Engineer: Two chains make up the starting binder, an antibody Fv, and its target is an inhibitor I9 domain-containing protein from leotiomyceta, possibly shown as a single domain.
Target sequence: MPLYNVTLKKDSPPEELEKAKQQATEKGGTIKHEYSLIKGFTVEYPEDSVLSLEANEHVHVEQDGEVRTQA
Starting design, H: then L: VH: QVQLQESGPGLVKPSETLSLTCTVSGGSMNKPRLVYTWIRQSPGKGLEWIGHITASGMTYYNPSLKSRLTISIDTSKTQFSLKLSSVTAADTAIYYCVRVHAKGDEAIWGQGTMVTVSS VL: DIQMTQSPSSLSASVGDRVTITCQASQDIKNYLNWYQQKPGKAPKLLIYDASSLQTGVPSRFSGSGSGTDFTFTISSLQPEDIATYFCQHLVNGTSAFGGGTKVEIK
Where does the binder sit?

Analyst: Target residues carry no prefix here; binder residues carry H: or L:, numbered sequentially along each chain. The site combines strand residues such as N5, T7, H33, Y35, H60 and E62 with the S36-L37-I38-K39 loop, K9 and K10, and a helix containing D64, E66, V67 and R68. It therefore has an acidic side, a basic side and a greasy loop. At the start, H:R33 forms a salt bridge with E62, H:K103 forms one with D64, H:V35 and H:Y60 cover I38, and H:H52 and L:L91 hold L37. The outcomes that follow are computational: each substitution's effect is computed from scores of the modelled interface, not measured by experiment. The structures are computed too, and whether any design truly binds is unknown.

Engineer: The first design carries two substitutions in CDR-H3, H:A102T and H:E106D. How does it fare?

Analyst: It ranks lower than the starting design, which stays the best design so far. H:A102 rests against Y35 and I38, while H:E106 has no steady contact. Neither new side chain is placed confidently, so the contacts don't explain the drop.

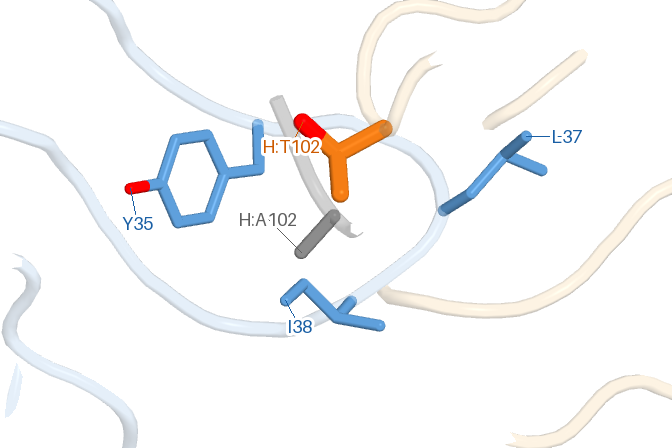
H:A102T, with target residues Y35, L37 and I38. Dashes in these pictures mark polar contacts in a single prediction; only those that persist from model to model count as bonds in the text.

Engineer: Next come H:P32I in CDR-H1 and H:M58D in CDR-H2, again on the starting design.

Analyst: Predicted affinity is higher, and this becomes the best design so far. H:P32 touches H60 and E62; H:I32 reaches N5, V6, T7, H60, V61 and E62, and its backbone hydrogen-bonds to E62. H:D58 stays against K10, as H:M58 did. An acid beside a lysine is a plausible gain, but the whole pose shifts, losing the H:K103 salt bridge with D64, so neither substitution can take the credit alone.

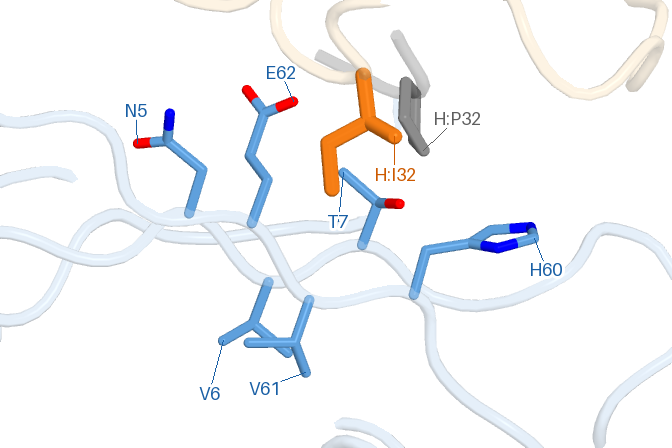
H:P32I, with target residues N5, V6, T7, H60, V61 and E62.

Engineer: On that design, what do H:Y60I in CDR-H2 and H:G104F in CDR-H3 do?

Analyst: Together they are predicted to be deleterious, so neither is kept. H:Y60 lies over I38, whereas H:I60 only grazes L37. H:F104 does gain contact with S36 and L37, but H:R33 loses its backbone hydrogen bond to E62 and H:S56 lets go of H60. The lost cover over I38 may contribute, though the pair is not separated.

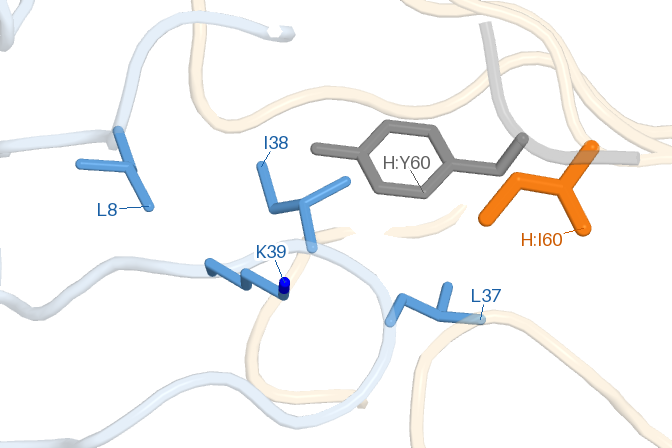
H:Y60I, with target residues L8, L37, I38 and K39.

Engineer: And H:S56G in CDR-H2 with H:A102Y in CDR-H3?

Analyst: This design ranks far lower, and the best design so far stands. H:S56 hydrogen-bonds to H60, a contact that H:G56 all but gives up. H:Y102 still meets Y35 and I38, as the alanine did, yet H:R33 loses its contact with N5 and its backbone bond to E62. Tyrosine's extra bulk at 102 may be hard to accommodate, but the glycine could equally share the blame.

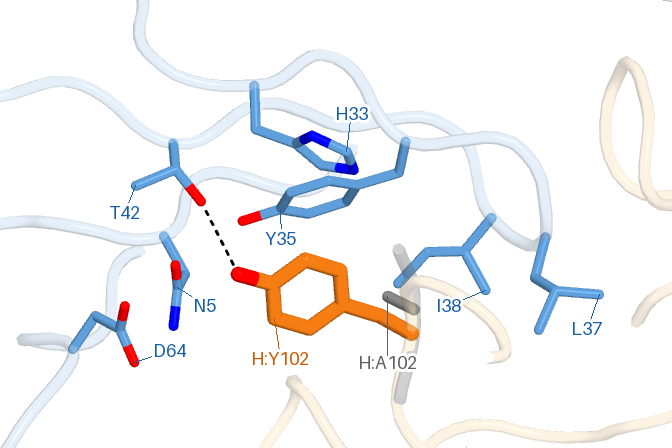
H:A102Y, with target residues N5, H33, Y35, L37, I38, T42 and D64.

Engineer: What if the charge at H:33 goes, with H:R33V in CDR-H1 and H:T59A in CDR-H2?

Analyst: The pair is predicted to be neutral and is not carried forward. H:R33 forms salt bridges with E62 and D64; H:V33 has none, but nestles against N5 and Y35. H:A59 keeps the backbone hydrogen bond to K10 and loses the one made by the threonine side chain. Nonpolar contact may offset the lost charge pairing.

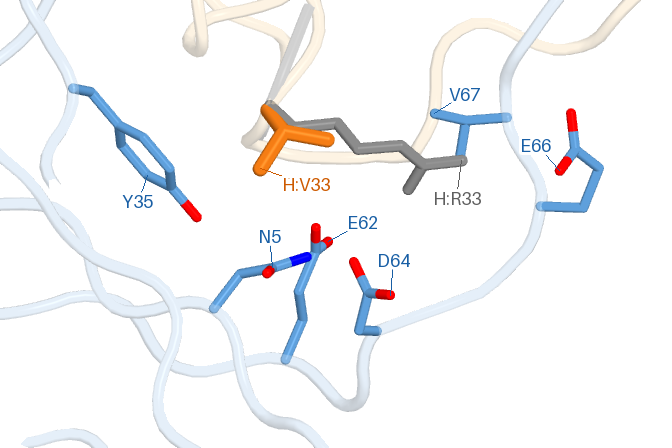
H:R33V, with target residues N5, Y35, E62, D64, E66 and V67.

Engineer: Now H:V35Y in CDR-H1 and H:D58Q in CDR-H2.

Analyst: Predicted affinity is far lower, so both are dropped. Before the change, H:V35 covers I38 and H:D58 sits on K10. Afterward, neither side chain has a dependable position, so the contacts cannot say which substitution does the damage.

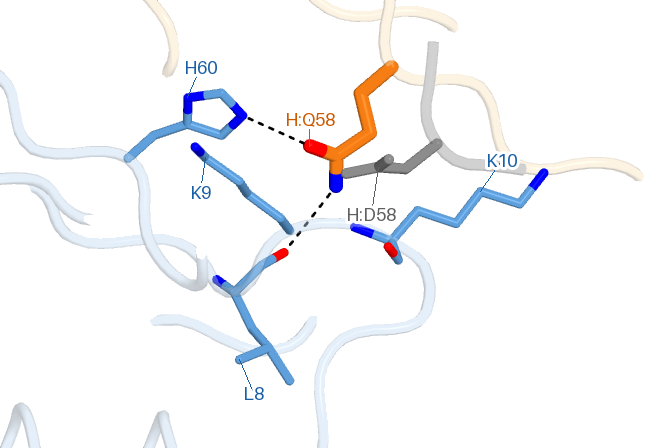
H:D58Q, with target residues L8, K9, K10 and H60.

Engineer: Two neighbors in CDR-H2 change next: H:T59F and H:Y60R.

Analyst: The design ranks lower and the best design so far is unchanged. H:F59 rests on K10 but loses both of threonine's hydrogen bonds there. H:R60 finds no steady partner where H:Y60 had covered I38. A charged arginine is likely a poor match for that greasy residue. Contacts also disappear elsewhere, including the H:H52 hydrogen bond to the L37 backbone.

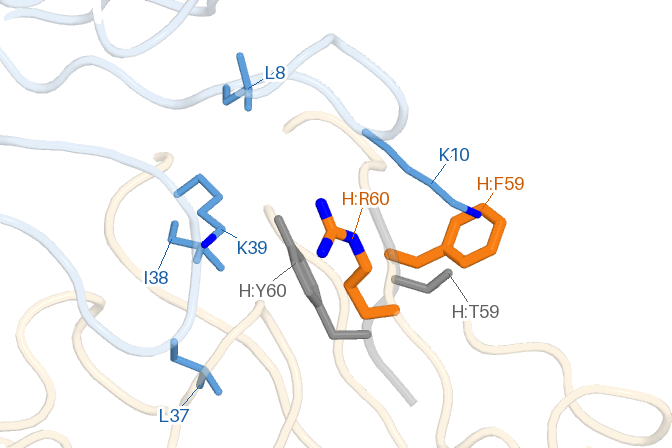
H:Y60R and H:T59F, with target residues L8, K10, L37, I38 and K39.

Engineer: How about reversing the charge with H:R33E in CDR-H1, alongside H:K103W in CDR-H3?

Analyst: There is no clear change in predicted affinity, so the pair is not adopted. H:E33 hydrogen-bonds to N5 and touches Y35, but lies near the like-charged E62 and D64, where arginine had formed salt bridges. H:W103 covers H33 and Y35, just as the lysine did. Tryptophan's broad aromatic surface might compensate for the repulsion, but the pairing leaves that open.

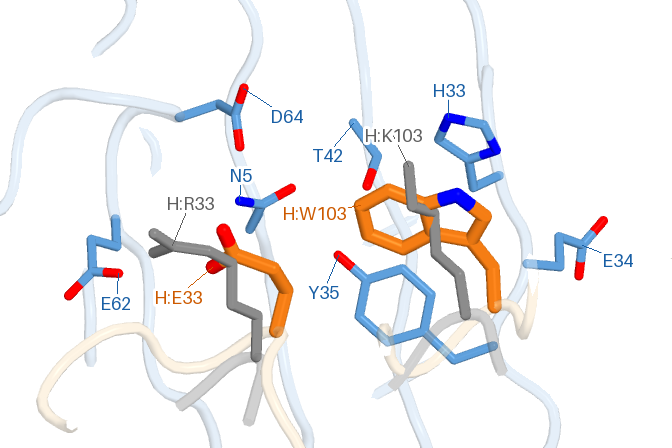
H:R33E and H:K103W, with target residues N5, H33, E34, Y35, T42, E62 and D64.

Engineer: Turning to the light chain, what follows from L:Y32S in CDR-L1 and L:N93D in CDR-L3?

Analyst: This one is predicted to be neutral, and the best design so far remains. L:Y32 lies against S36, which the smaller L:S32 hardly reaches. L:D93 keeps the backbone-to-backbone hydrogen bond with S36 and adds a salt bridge with K39. That opposite-charge pairing may balance losses elsewhere, among them the L:L91 backbone bond to S36.

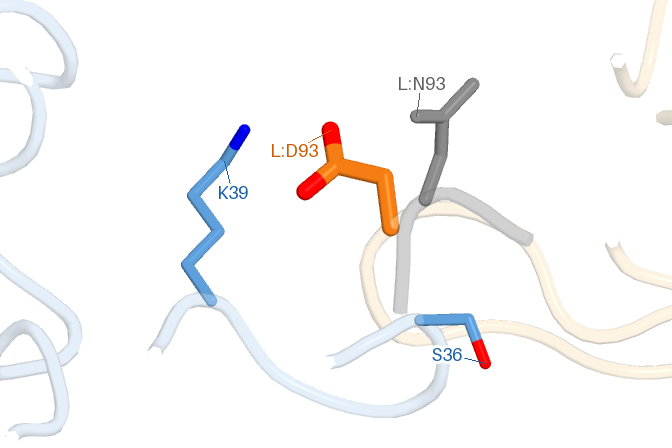
L:N93D, with target residues S36 and K39.

Engineer: Then H:I32F in CDR-H1 and L:G94E in CDR-L3.

Analyst: Both are carried forward, because the design ranks higher and becomes the best design so far. H:F32 touches fewer residues than isoleucine did, keeping H60 and E62 and the backbone hydrogen bond to E62. L:E94 retains glycine's backbone bond with S36, adds contact with L37 and forms a salt bridge with K39. The new charge pair is a likely contributor, though the pair of substitutions is not split.

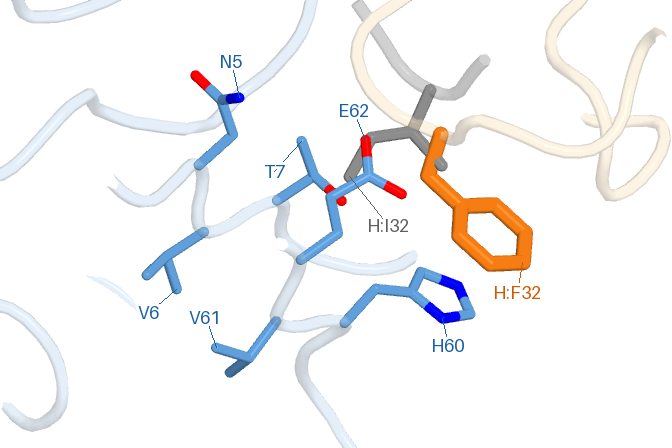
H:I32F, with target residues N5, V6, T7, H60, V61 and E62.

Engineer: On this new design, what do H:G27S and H:K31E do, both in CDR-H1?

Analyst: The prediction is neutral, and neither is retained. H:G27 has no steady contact, and H:S27 only skims V67, R68 and T69. H:K31 rests on E62; H:E31 places a like charge near E62 but finds V67. That new nonpolar contact may soften the repulsion.

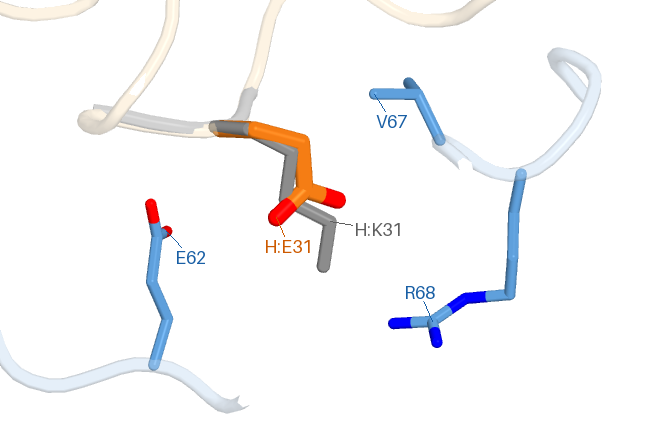
H:K31E, with target residues E62, V67 and R68.

Engineer: What about H:Y60L in CDR-H2 and L:L91N in CDR-L3?

Analyst: Predicted affinity is essentially unchanged, so the best design so far stays. H:Y60 covers K10 and I38, while H:L60 only brushes L37. L:N91 keeps leucine's contact with L37 and its backbone hydrogen bond to S36. Several CDR-H2 hydrogen bonds also vanish, and the contacts don't show what makes up for them.

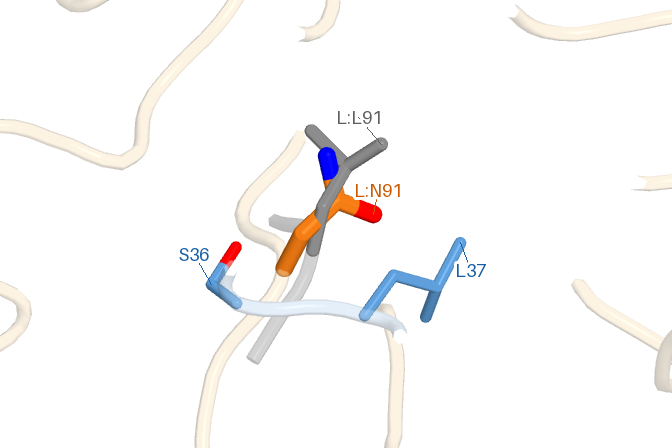
L:L91N, with target residues S36 and L37.

Engineer: Next, H:H52F and H:D58Y, both in CDR-H2.

Analyst: The pair is predicted to be deleterious and is set aside. H:F52 touches L37 and I38 but cannot keep histidine's side-chain hydrogen bond to the L37 backbone. H:Y58 spreads over K9 and K10, whereas H:D58 also hydrogen-bonds to the K10 backbone. Losing a negative charge beside lysines may be part of the cost.

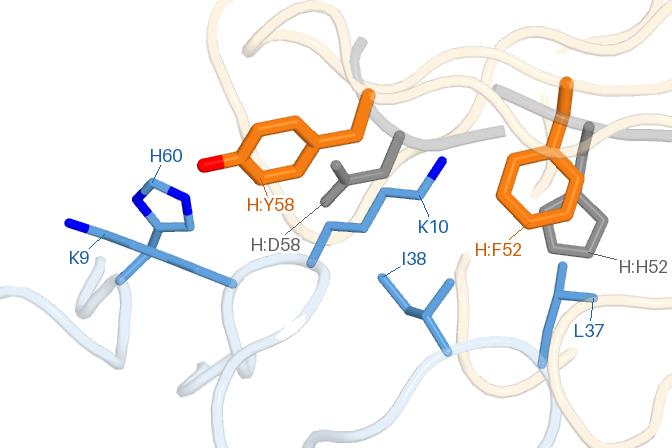
H:D58Y and H:H52F, with target residues K9, K10, L37, I38 and H60.

Engineer: H:R33V returns, this time with H:K103R in CDR-H3.

Analyst: This design ranks higher, and both substitutions enter the best design so far. H:V33 gives up arginine's salt bridges with E62 and D64, touches N5, T7, Y35 and V67, and keeps the backbone hydrogen bond to E62. H:R103 stays on H33 and Y35 and adds a hydrogen bond to H33. Nearby, H:K31 gains a salt bridge with E66, an opposite-charge pairing that may help. H:R33V was neutral in its earlier pairing, so valine alone is not a sufficient explanation.

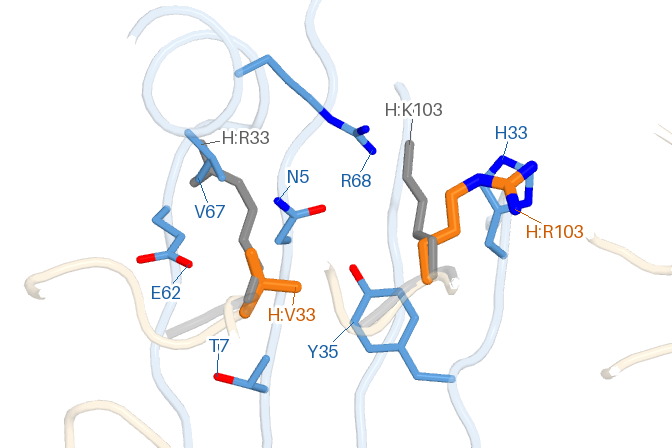
H:R33V and H:K103R, with target residues N5, T7, H33, Y35, E62, V67 and R68.

Engineer: Do H:F32H in CDR-H1 and H:R103N in CDR-H3 change the picture?

Analyst: They are predicted to be neutral, so the design is left as it was. H:H32 keeps phenylalanine's contact with H60 and its backbone bond to E62, and adds a hydrogen bond to H60. H:N103 still touches H33 and Y35, now bonding to H33 through its backbone. Both are polar residues able to hydrogen-bond, which may be why little is lost.

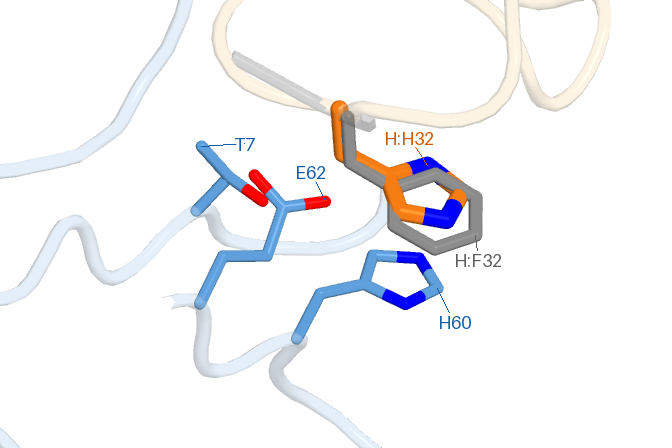
H:F32H, with target residues T7, H60 and E62.

Engineer: And H:T54V in CDR-H2 with H:I108F in CDR-H3?

Analyst: No meaningful shift is predicted, and neither is adopted. H:V54 settles against I38, which threonine scarcely met; a nonpolar side chain suits that neighbor. Position H:108 has no steady target contact with either residue. The extra contact does not translate into a higher rank.

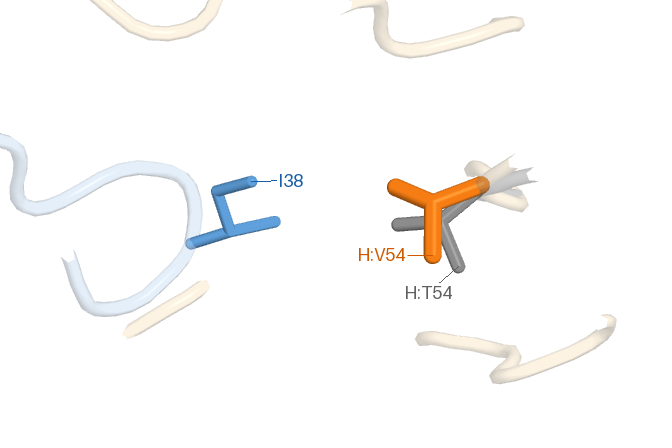
H:T54V, with target residue I38.

Engineer: What about H:F32L in CDR-H1 and L:N93T in CDR-L3?

Analyst: Predicted affinity falls sharply, and the best design so far stands. H:L32 keeps phenylalanine's contact with H60 and its backbone bond to E62. L:N93 makes backbone hydrogen bonds to S36, and L:T93 barely meets that residue. H:K31 also loses its salt bridge with E66. Lost polar contacts may contribute, but the L:N93 bond is also missing from designs that hold up, so the size of the fall is not fully explained.

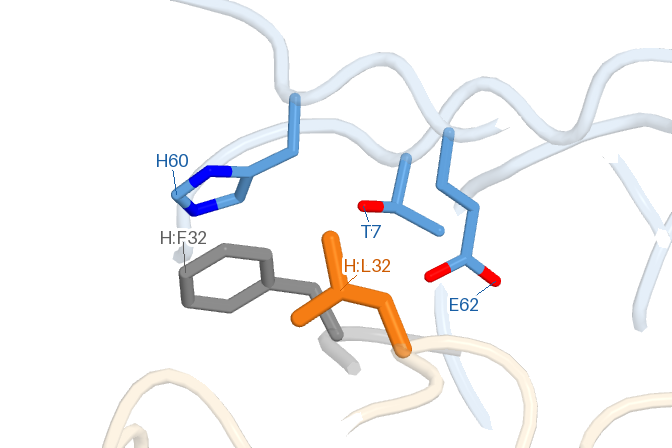
H:F32L, with target residues T7, H60 and E62.

Engineer: Which design finishes best?

Analyst: The one with H:P32F, H:R33V, H:M58D, H:K103R and L:G94E, and it ranks far higher than the start.
Final design, H: then L: VH: QVQLQESGPGLVKPSETLSLTCTVSGGSMNKFVLVYTWIRQSPGKGLEWIGHITASGDTYYNPSLKSRLTISIDTSKTQFSLKLSSVTAADTAIYYCVRVHARGDEAIWGQGTMVTVSS VL: DIQMTQSPSSLSASVGDRVTITCQASQDIKNYLNWYQQKPGKAPKLLIYDASSLQTGVPSRFSGSGSGTDFTFTISSLQPEDIATYFCQHLVNETSAFGGGTKVEIK

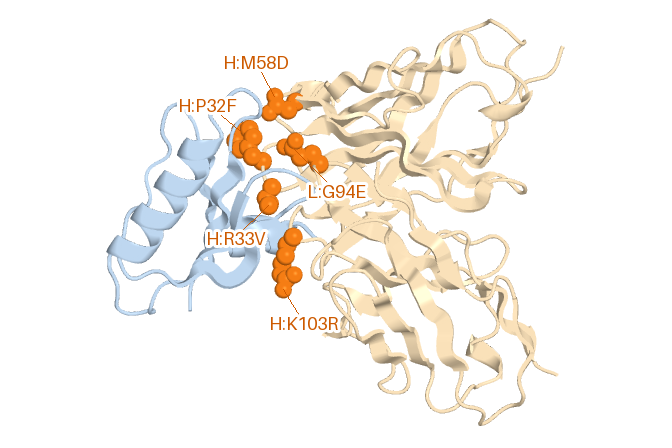
The whole final complex, target pale blue and binder pale orange, with the side chains that differ from the start as orange spheres.

Engineer: So what does this target want from a binder?

Analyst: The predictions favor matching each side of the site. Near K9, K10 and K39, they favor acids: H:D58 and L:E94 both arrive in improved designs, and replacing H:D58 with glutamine or tyrosine features only in designs that rank lower. Near E62 and E66, a lysine at H:31 fits, although glutamate is tolerated in one pairing. H:33 needs no charge; valine appears in both a neutral and an improved design.

Around L37 and I38, compact or nonpolar contact looks best. H:V35 and H:A102 are worth keeping, since tyrosine at either, or threonine at 102, appears only in losing pairs. H:Y60 covers I38 well; arginine and isoleucine there accompany losses, yet leucine is neutral. H:H52 offers both contact and a hydrogen bond, and phenylalanine in its place comes with a lower rank.

At H:32, phenylalanine against H60 is a sound choice and histidine a possible alternative; leucine sits in a pair that fares badly, with its own role unresolved. H:103 accepts arginine or asparagine beside H33 and Y35. At L:93, asparagine or aspartate can keep the link to S36, while threonine is a risk. Because the substitutions come in pairs, most of these preferences are leads to test singly, not settled rules.